# Reshaping a minibinder for a helix-turn-helix protein

The surface our binder covers brings together two stretches of a helix-turn-helix protein from Betaproteobacteria: a loop near the N-terminus, and a later loop that runs into a helix.

Target sequence: MTKQLPPVTDPSFRSALKAARENMRFSYRELARRAGIHAVMPSRYENADSADATLPSFATWEKLNAALFPTDAEAAESMTSPDEVRLKDASVEEIVAELKRRGAESVAINW

Starting minibinder, 64 residues: SYGIPISLLYHGVRYYLEKAKGDKEIAFFALKKANPKIKDRDIRELVIAKSKKELKRLVRRILN

Every structure and outcome here is a computational prediction, untested by experiment. Each variant is made from the incumbent, the best design so far, and its mutations carry forward only if it outperforms that design. Mutations are always in the binder.

## Variant 1

Along the binder's first helix, Tyr16 touches target Thr9, while Glu18 and Lys19 rest against target Phe58. Glu18 also hydrogen-bonds to the backbone of Phe58 and Ala59. What does p.Tyr16Leu + p.Glu18Asn + p.Lys19Tyr do?

Predicted affinity decreases, and no reliable binding pose emerges. Asparagine may be too short to reach that backbone, though any of the three mutations could be responsible.

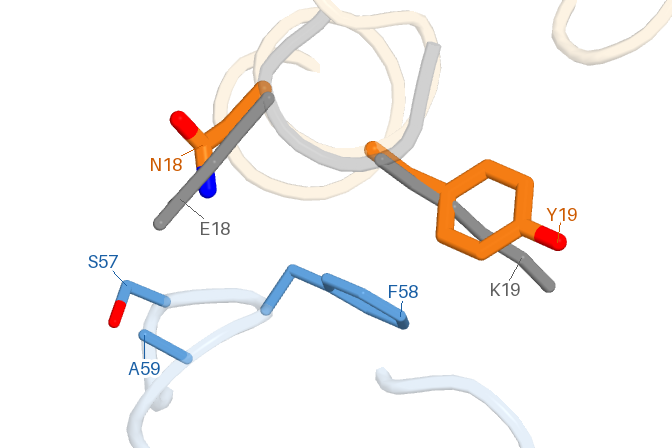
Binder p.Glu18Asn + p.Lys19Tyr on the incumbent's pose, with old side chains gray, new ones orange, and target Ser57, Phe58 and Ala59 blue. In every panel, a dashed line is a polar contact in that particular model; only those that persist from model to model count as bonds in the text.

## Variant 2

Binder Tyr15 lies against target Pro7, Val8, Phe58 and Trp61, whereas binder Ile6 makes no lasting contact. How does p.Ile6Pro + p.Tyr15Phe fare?

It scores above the start and becomes the incumbent. The binder shifts, and Phe15 adds target Ser57 to its partners. Shedding a hydroxyl plausibly suits this largely nonpolar patch, although Pro6, still without a steady partner, could contribute indirectly.

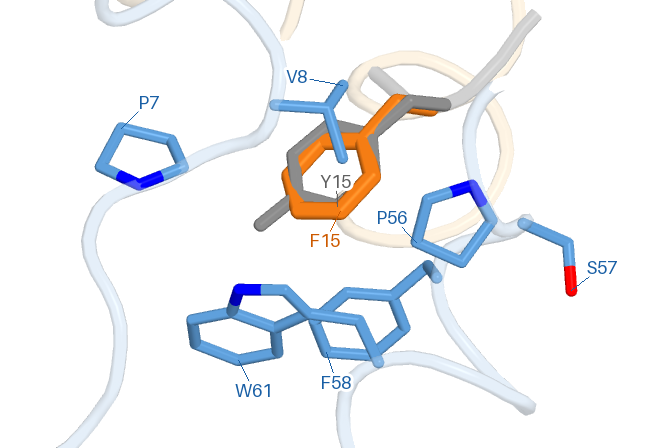
Binder p.Tyr15Phe among target Pro7, Val8, Phe58 and Trp61.

## Variant 3

Binder Phe15 bridges both target stretches, with Tyr16 on target Thr9 and Lys19 on target Phe58. What follows from p.Phe15Met + p.Tyr16Leu + p.Lys19Phe?

Predicted affinity decreases sharply, and the binder's placement becomes uncertain. Flexible methionine may replace a flat ring poorly, but its effect is not isolated.

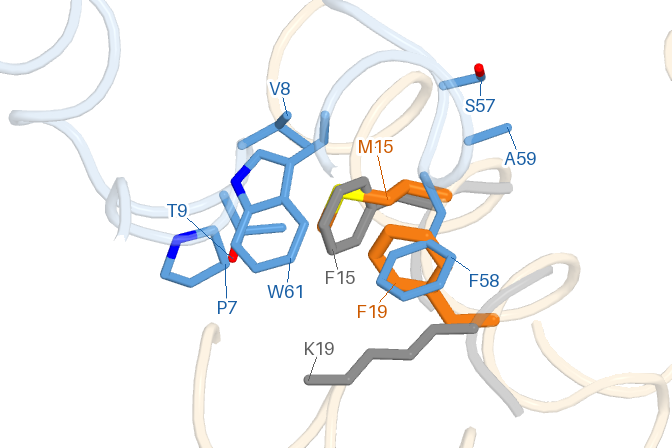
Binder p.Phe15Met + p.Lys19Phe, overlaid near target Phe58 and Trp61.

## Variant 4

Suppose we add polarity with p.Leu8Glu + p.Phe15Tyr + p.Lys19Asn, where the binder meets target Thr9, the patch around Trp61, and Phe58, respectively. Which way does it go?

The variant scores far below the incumbent, with no dependable pose. The cost of stripping water from polar groups is one possible cause.

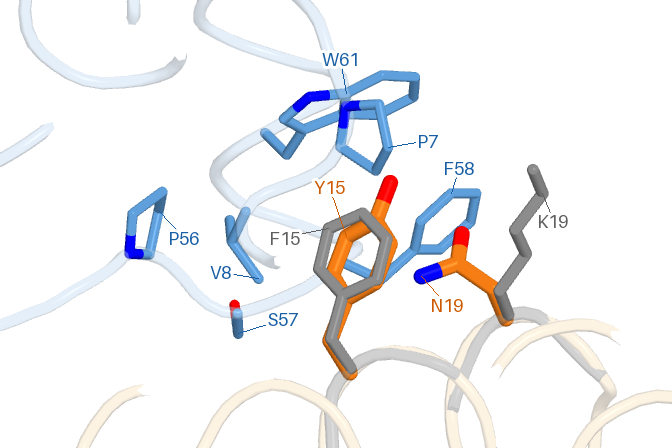
Binder p.Phe15Tyr + p.Lys19Asn, overlaid near target Val8 and Phe58.

## Variant 5

What if leucine replaces both the bridging ring and the glutamate that bonds to the target backbone, in p.Phe15Leu + p.Glu18Leu?

This is predicted to impair binding severely, and no convincing complex forms. Leucine is smaller than phenylalanine and its side chain cannot hydrogen-bond, so both sites may suffer.

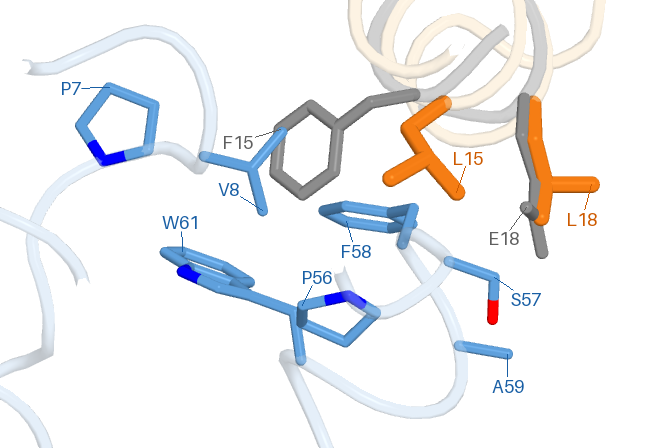
Binder p.Phe15Leu + p.Glu18Leu, overlaid near target Phe58, Ala59 and Trp61.

## Variant 6

How about p.Phe15Tyr + p.Tyr16Leu, which returns the hydroxyl to the bridging ring and removes the ring touching target Thr9?

The pair underperforms badly in silico, leaving the pose unresolved. The starting design docks with Tyr15, which casts suspicion on Leu16 without proving the case.

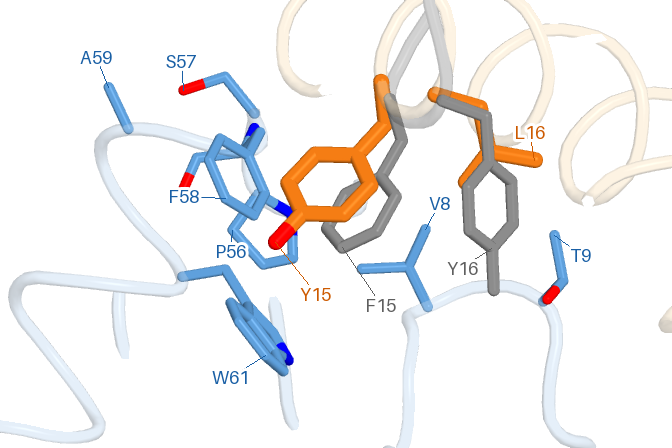
Binder p.Phe15Tyr + p.Tyr16Leu, overlaid near target Thr9 and Phe58.

## Variant 7

Earlier in the first helix, binder Leu8 touches target Thr9, and binder His11 touches target Leu55. What do you expect from p.Leu8Tyr + p.His11Ser?

A large decrease in predicted affinity follows. The binder shifts, and both new residues meet Leu55. Small, polar serine may cover that leucine poorly, or bulky tyrosine may force a less favorable fit.

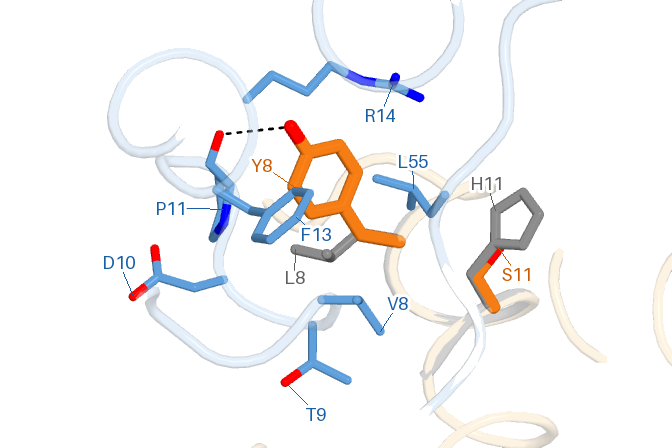
Binder p.Leu8Tyr + p.His11Ser in the new pose, near target Thr9 and Leu55.

## Variant 8

Take those same partners of target Thr9 and Leu55, plus binder Ile48, which sits in the third helix without steady target contact. Where does p.Leu8Thr + p.His11Val + p.Ile48Asn land?

It is predicted to improve binding and becomes the incumbent. In a shifted pose, Thr8 and Val11 both lean on Leu55, while Asn48 stays uninvolved. Target Thr9 loses binder Tyr16 but gains a hydrogen bond from Asn35, in a binder loop. Compact branched side chains may suit Leu55, though no single mutation can take the credit.

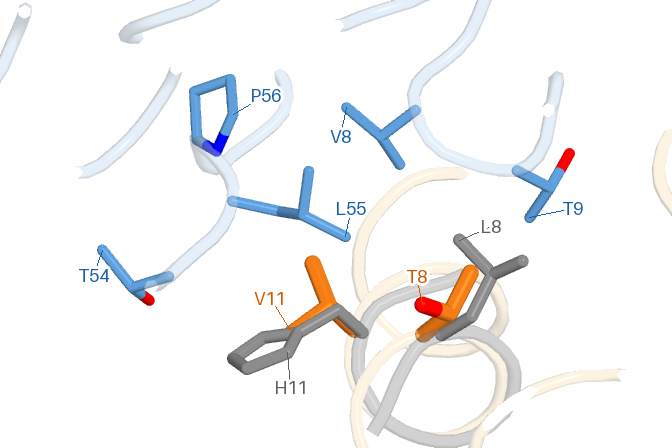
Binder p.Leu8Thr + p.His11Val beside target Thr9 and Leu55.

## Variant 9

Binder Gly12 grazes target Val8 and Thr9, and binder Asn35 hydrogen-bonds to Thr9. What happens with p.Gly12Ala + p.Asn35Phe?

The variant scores below the incumbent. Ala12 brushes only Thr9, and Phe35 packs against Thr9 in place of the hydrogen bond. Either the added methyl or the loop mutation could be responsible; this pair alone cannot tell us.

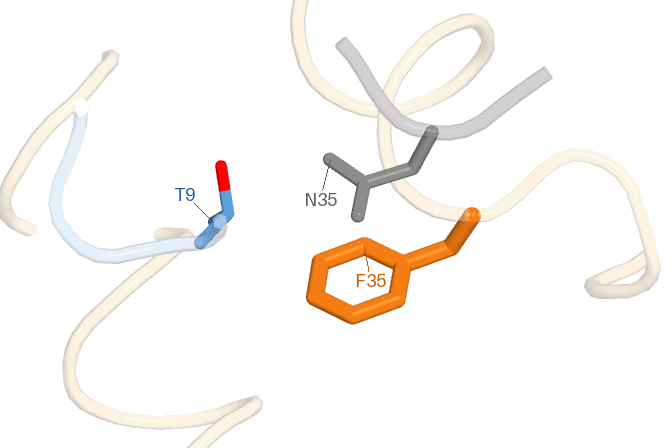
Binder p.Asn35Phe beside target Thr9.

## Variant 10

Binder Phe15 still bridges the target stretches, and Tyr16 now rests on target Pro7. What comes of p.Phe15Pro + p.Tyr16Leu?

It is expected to reduce affinity greatly, and the binder cannot be placed reliably. Two rings disappear, and proline probably distorts the helix as well.

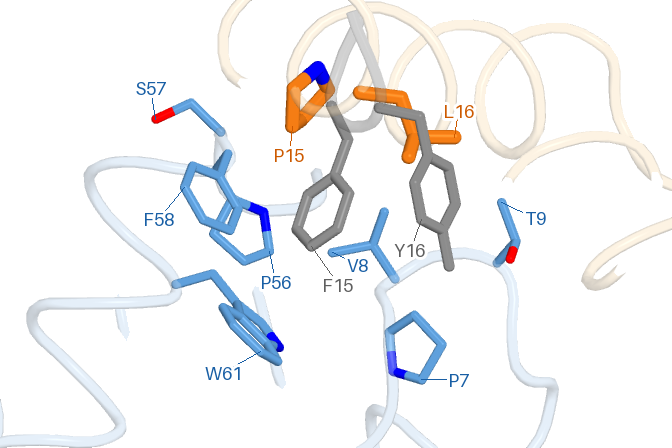
Binder p.Phe15Pro + p.Tyr16Leu, overlaid near target Pro7 and Trp61.

## Variant 11

Target Thr9 is brushed by binder Gly12 and second-helix Ala34, and hydrogen-bonded by binder Asn35. What if all three grow, in p.Gly12Asn + p.Ala34Phe + p.Asn35His?

Predicted affinity decreases steeply, without a trustworthy pose. Crowding against the target loop is a reasonable guess.

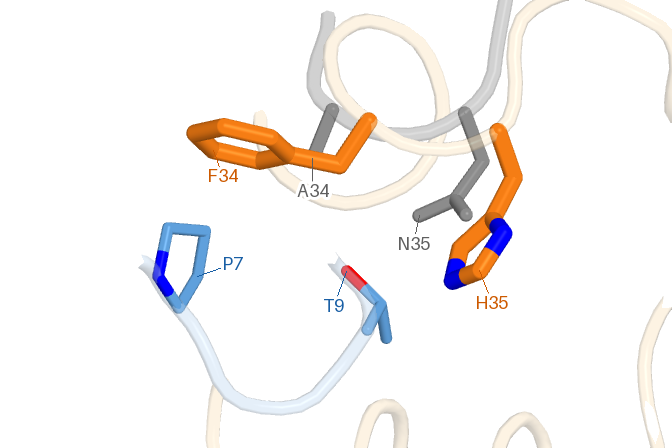
Binder p.Ala34Phe + p.Asn35His, overlaid near target Pro7 and Thr9.

## Variant 12

With p.Phe15Met + p.Glu18Arg, the bridging ring becomes a chain, and the charge facing the backbone of target Phe58 and Ala59 reverses. Your prediction?

This variant scores far below the incumbent and finds no clear docking arrangement. Arginine donates hydrogen bonds where glutamate accepts them, which may compound the loss of the ring.

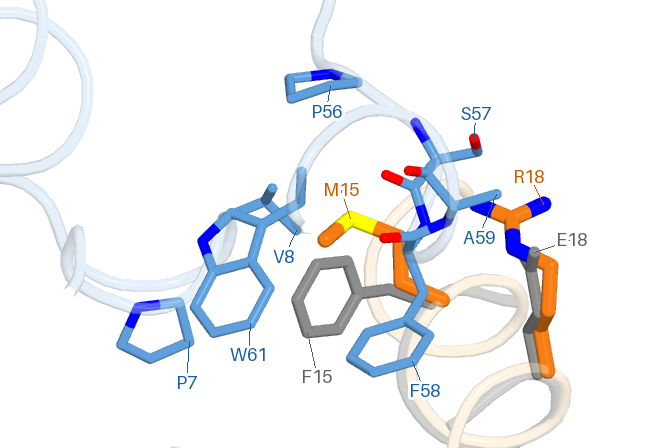
Binder p.Phe15Met + p.Glu18Arg, overlaid near target Phe58, Ala59 and Trp61.

## Variant 13

Binder Lys19 lies against target Phe58. How does the similarly long but uncharged side chain of p.Lys19Met compare?

It underperforms in silico. Met19 still touches Phe58, but elsewhere binder Asn35 loses its hydrogen bond to target Thr9. The local packing does not explain the result.

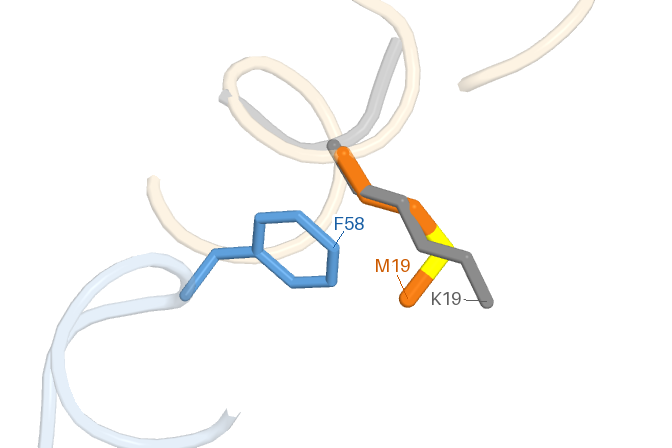
Binder p.Lys19Met beside target Phe58.

## Variant 14

Binder Glu18 both packs against target Phe58 and bonds to the backbone there and at Ala59. What does p.Glu18Ile do alone?

It is predicted to impair binding heavily, and no credible pose remains. Backbone amides near the start of a helix often lack partners, so this site probably needs an acceptor that isoleucine cannot supply.

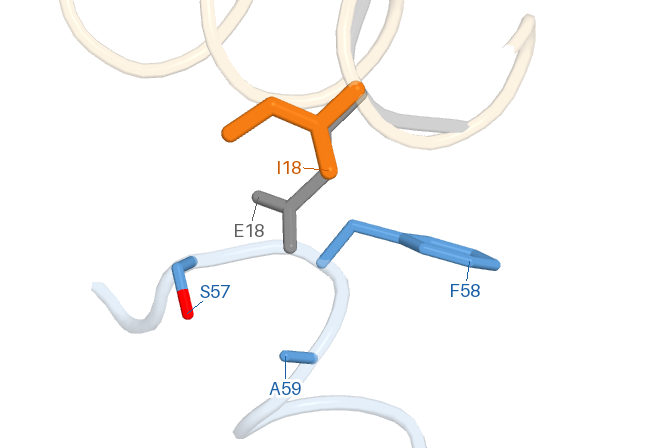
Binder p.Glu18Ile, overlaid near target Ser57, Phe58 and Ala59.

## Variant 15

Binder Val11 touches target Leu55, while binder Gly12 and Asn35 meet the target loop around Thr9. How does p.Val11Phe + p.Gly12Ile + p.Asn35Thr perform?

It scores far below the incumbent, with its placement in doubt. Extra bulk at positions 11 and 12 may hold the helix away from the target.

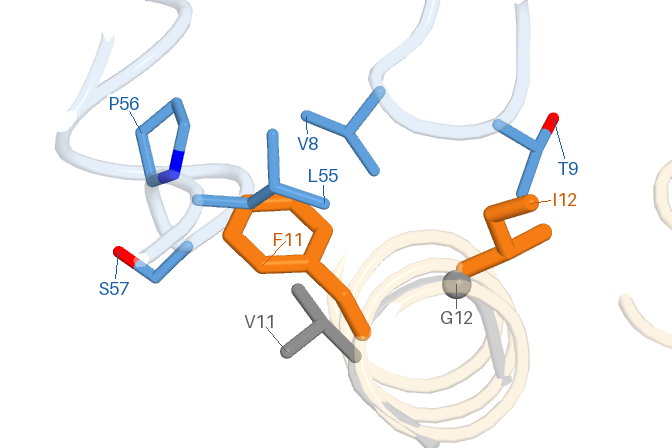
Binder p.Val11Phe + p.Gly12Ile, overlaid near target Val8 and Leu55.

## Variant 16

Binder Glu18 and Lys19 contact target Phe58, and binder Ala34 skims target Thr9. What is the effect of p.Glu18Ile + p.Lys19Tyr + p.Ala34Glu?

Predicted affinity decreases greatly, and the complex is poorly defined. Ile18 does this alone, so we learn little about its companions.

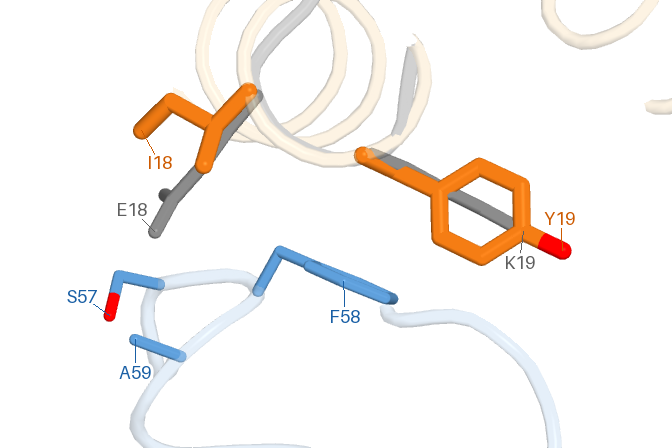
Binder p.Glu18Ile + p.Lys19Tyr, overlaid near target Phe58 and Ala59.

## Variant 17

What about p.Phe15Tyr + p.Lys19Gln, which adds a hydroxyl to the bridging ring and removes a charge beside target Phe58?

The pair is expected to reduce affinity markedly, and yields no firm pose. That fits a preference for phenylalanine at 15 and lysine at 19, without separating the two.

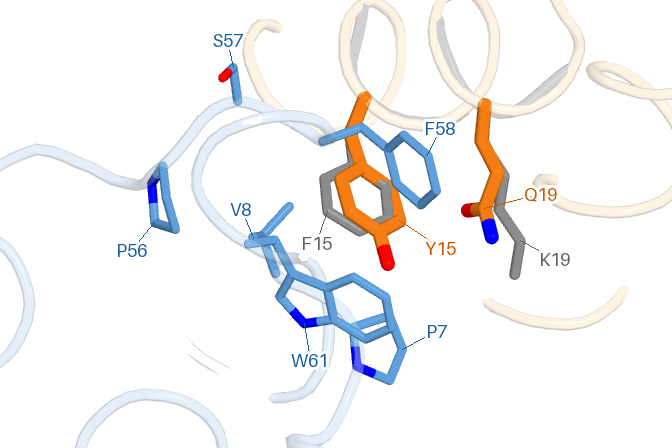
Binder p.Phe15Tyr + p.Lys19Gln, overlaid near target Phe58 and Trp61.

## Variant 18

Binder Asn35 still hydrogen-bonds to target Thr9. What does p.Asn35Phe do by itself?

Predicted affinity increases greatly, making this the incumbent. Phe35 packs against Thr9, joined by binder Tyr16 and Ala34, while binder Thr8 leaves target Leu55. Enclosing Thr9 appears to be worth more than the hydrogen bond. Variant 9 differs from this one only by Ala12, which suggests that even a methyl there obstructs the fit.

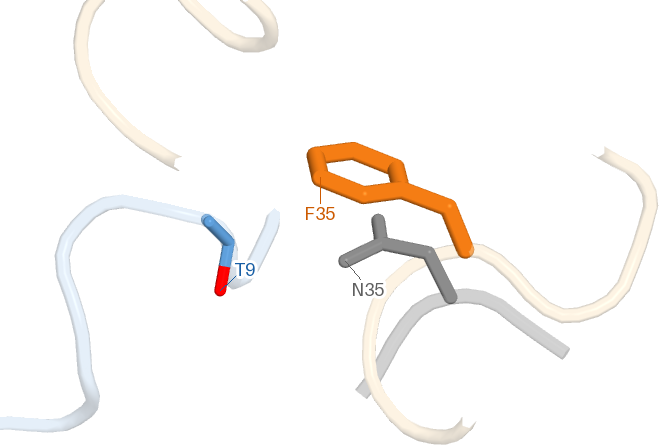
Binder p.Asn35Phe in the new pose, beside target Thr9.

## Variant 19

Binder Tyr10 has no regular target partner, while Val11 sits against target Leu55. How does p.Tyr10Phe + p.Val11Gly turn out?

It underperforms in silico by a wide margin. Phe10 also lacks a partner, and Gly11 merely grazes target Val8. The lost Leu55 contact is the likely cause, and glycine may also loosen the helix.

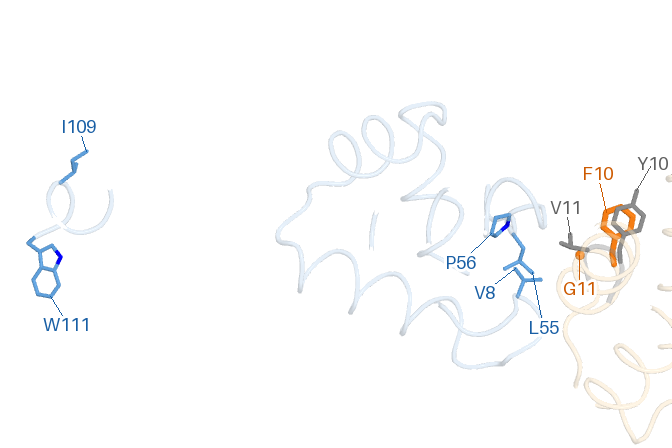
Binder p.Tyr10Phe + p.Val11Gly with target Val8, Leu55 and Pro56.

## What this target wants

The best design is variant 18, which scores far above the start and carries p.Ile6Pro + p.Leu8Thr + p.His11Val + p.Tyr15Phe + p.Asn35Phe + p.Ile48Asn.

Final sequence: SYGIPPSTLYVGVRFYLEKAKGDKEIAFFALKKAFPKIKDRDIRELVNAKSKKELKRLVRRILN

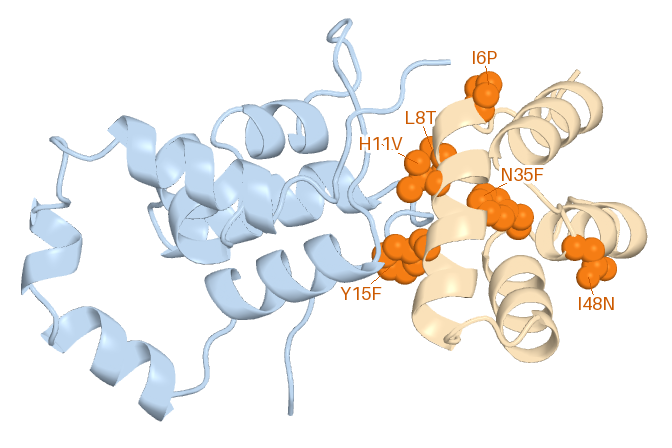
The final complex, with the target pale blue, the binder pale orange, and side chains that differ from the start as orange spheres.

The predictions favor a binder helix with phenylalanine at 15, spanning target Pro7, Val8, Ser57, Phe58 and Trp61, and glutamate at 18, hydrogen-bonding to the backbone of target Phe58 and Ala59. Beside Phe58, they prefer lysine to methionine at binder position 19.

Around target Thr9 they favor close packing, from phenylalanine at binder position 35 together with Thr8, Tyr16 and Ala34, while Gly12 apparently leaves the necessary room. Target Leu55 seems best served by a compact nonpolar residue at 11, such as valine. Binder Pro6 and Asn48 have no demonstrated benefit of their own.

The predictions argue against a nonpolar residue at 18 or added bulk at 12. They also disfavor removing the rings at 15 and 16 or shrinking residue 11 to serine or glycine, although that evidence comes only from combined mutations.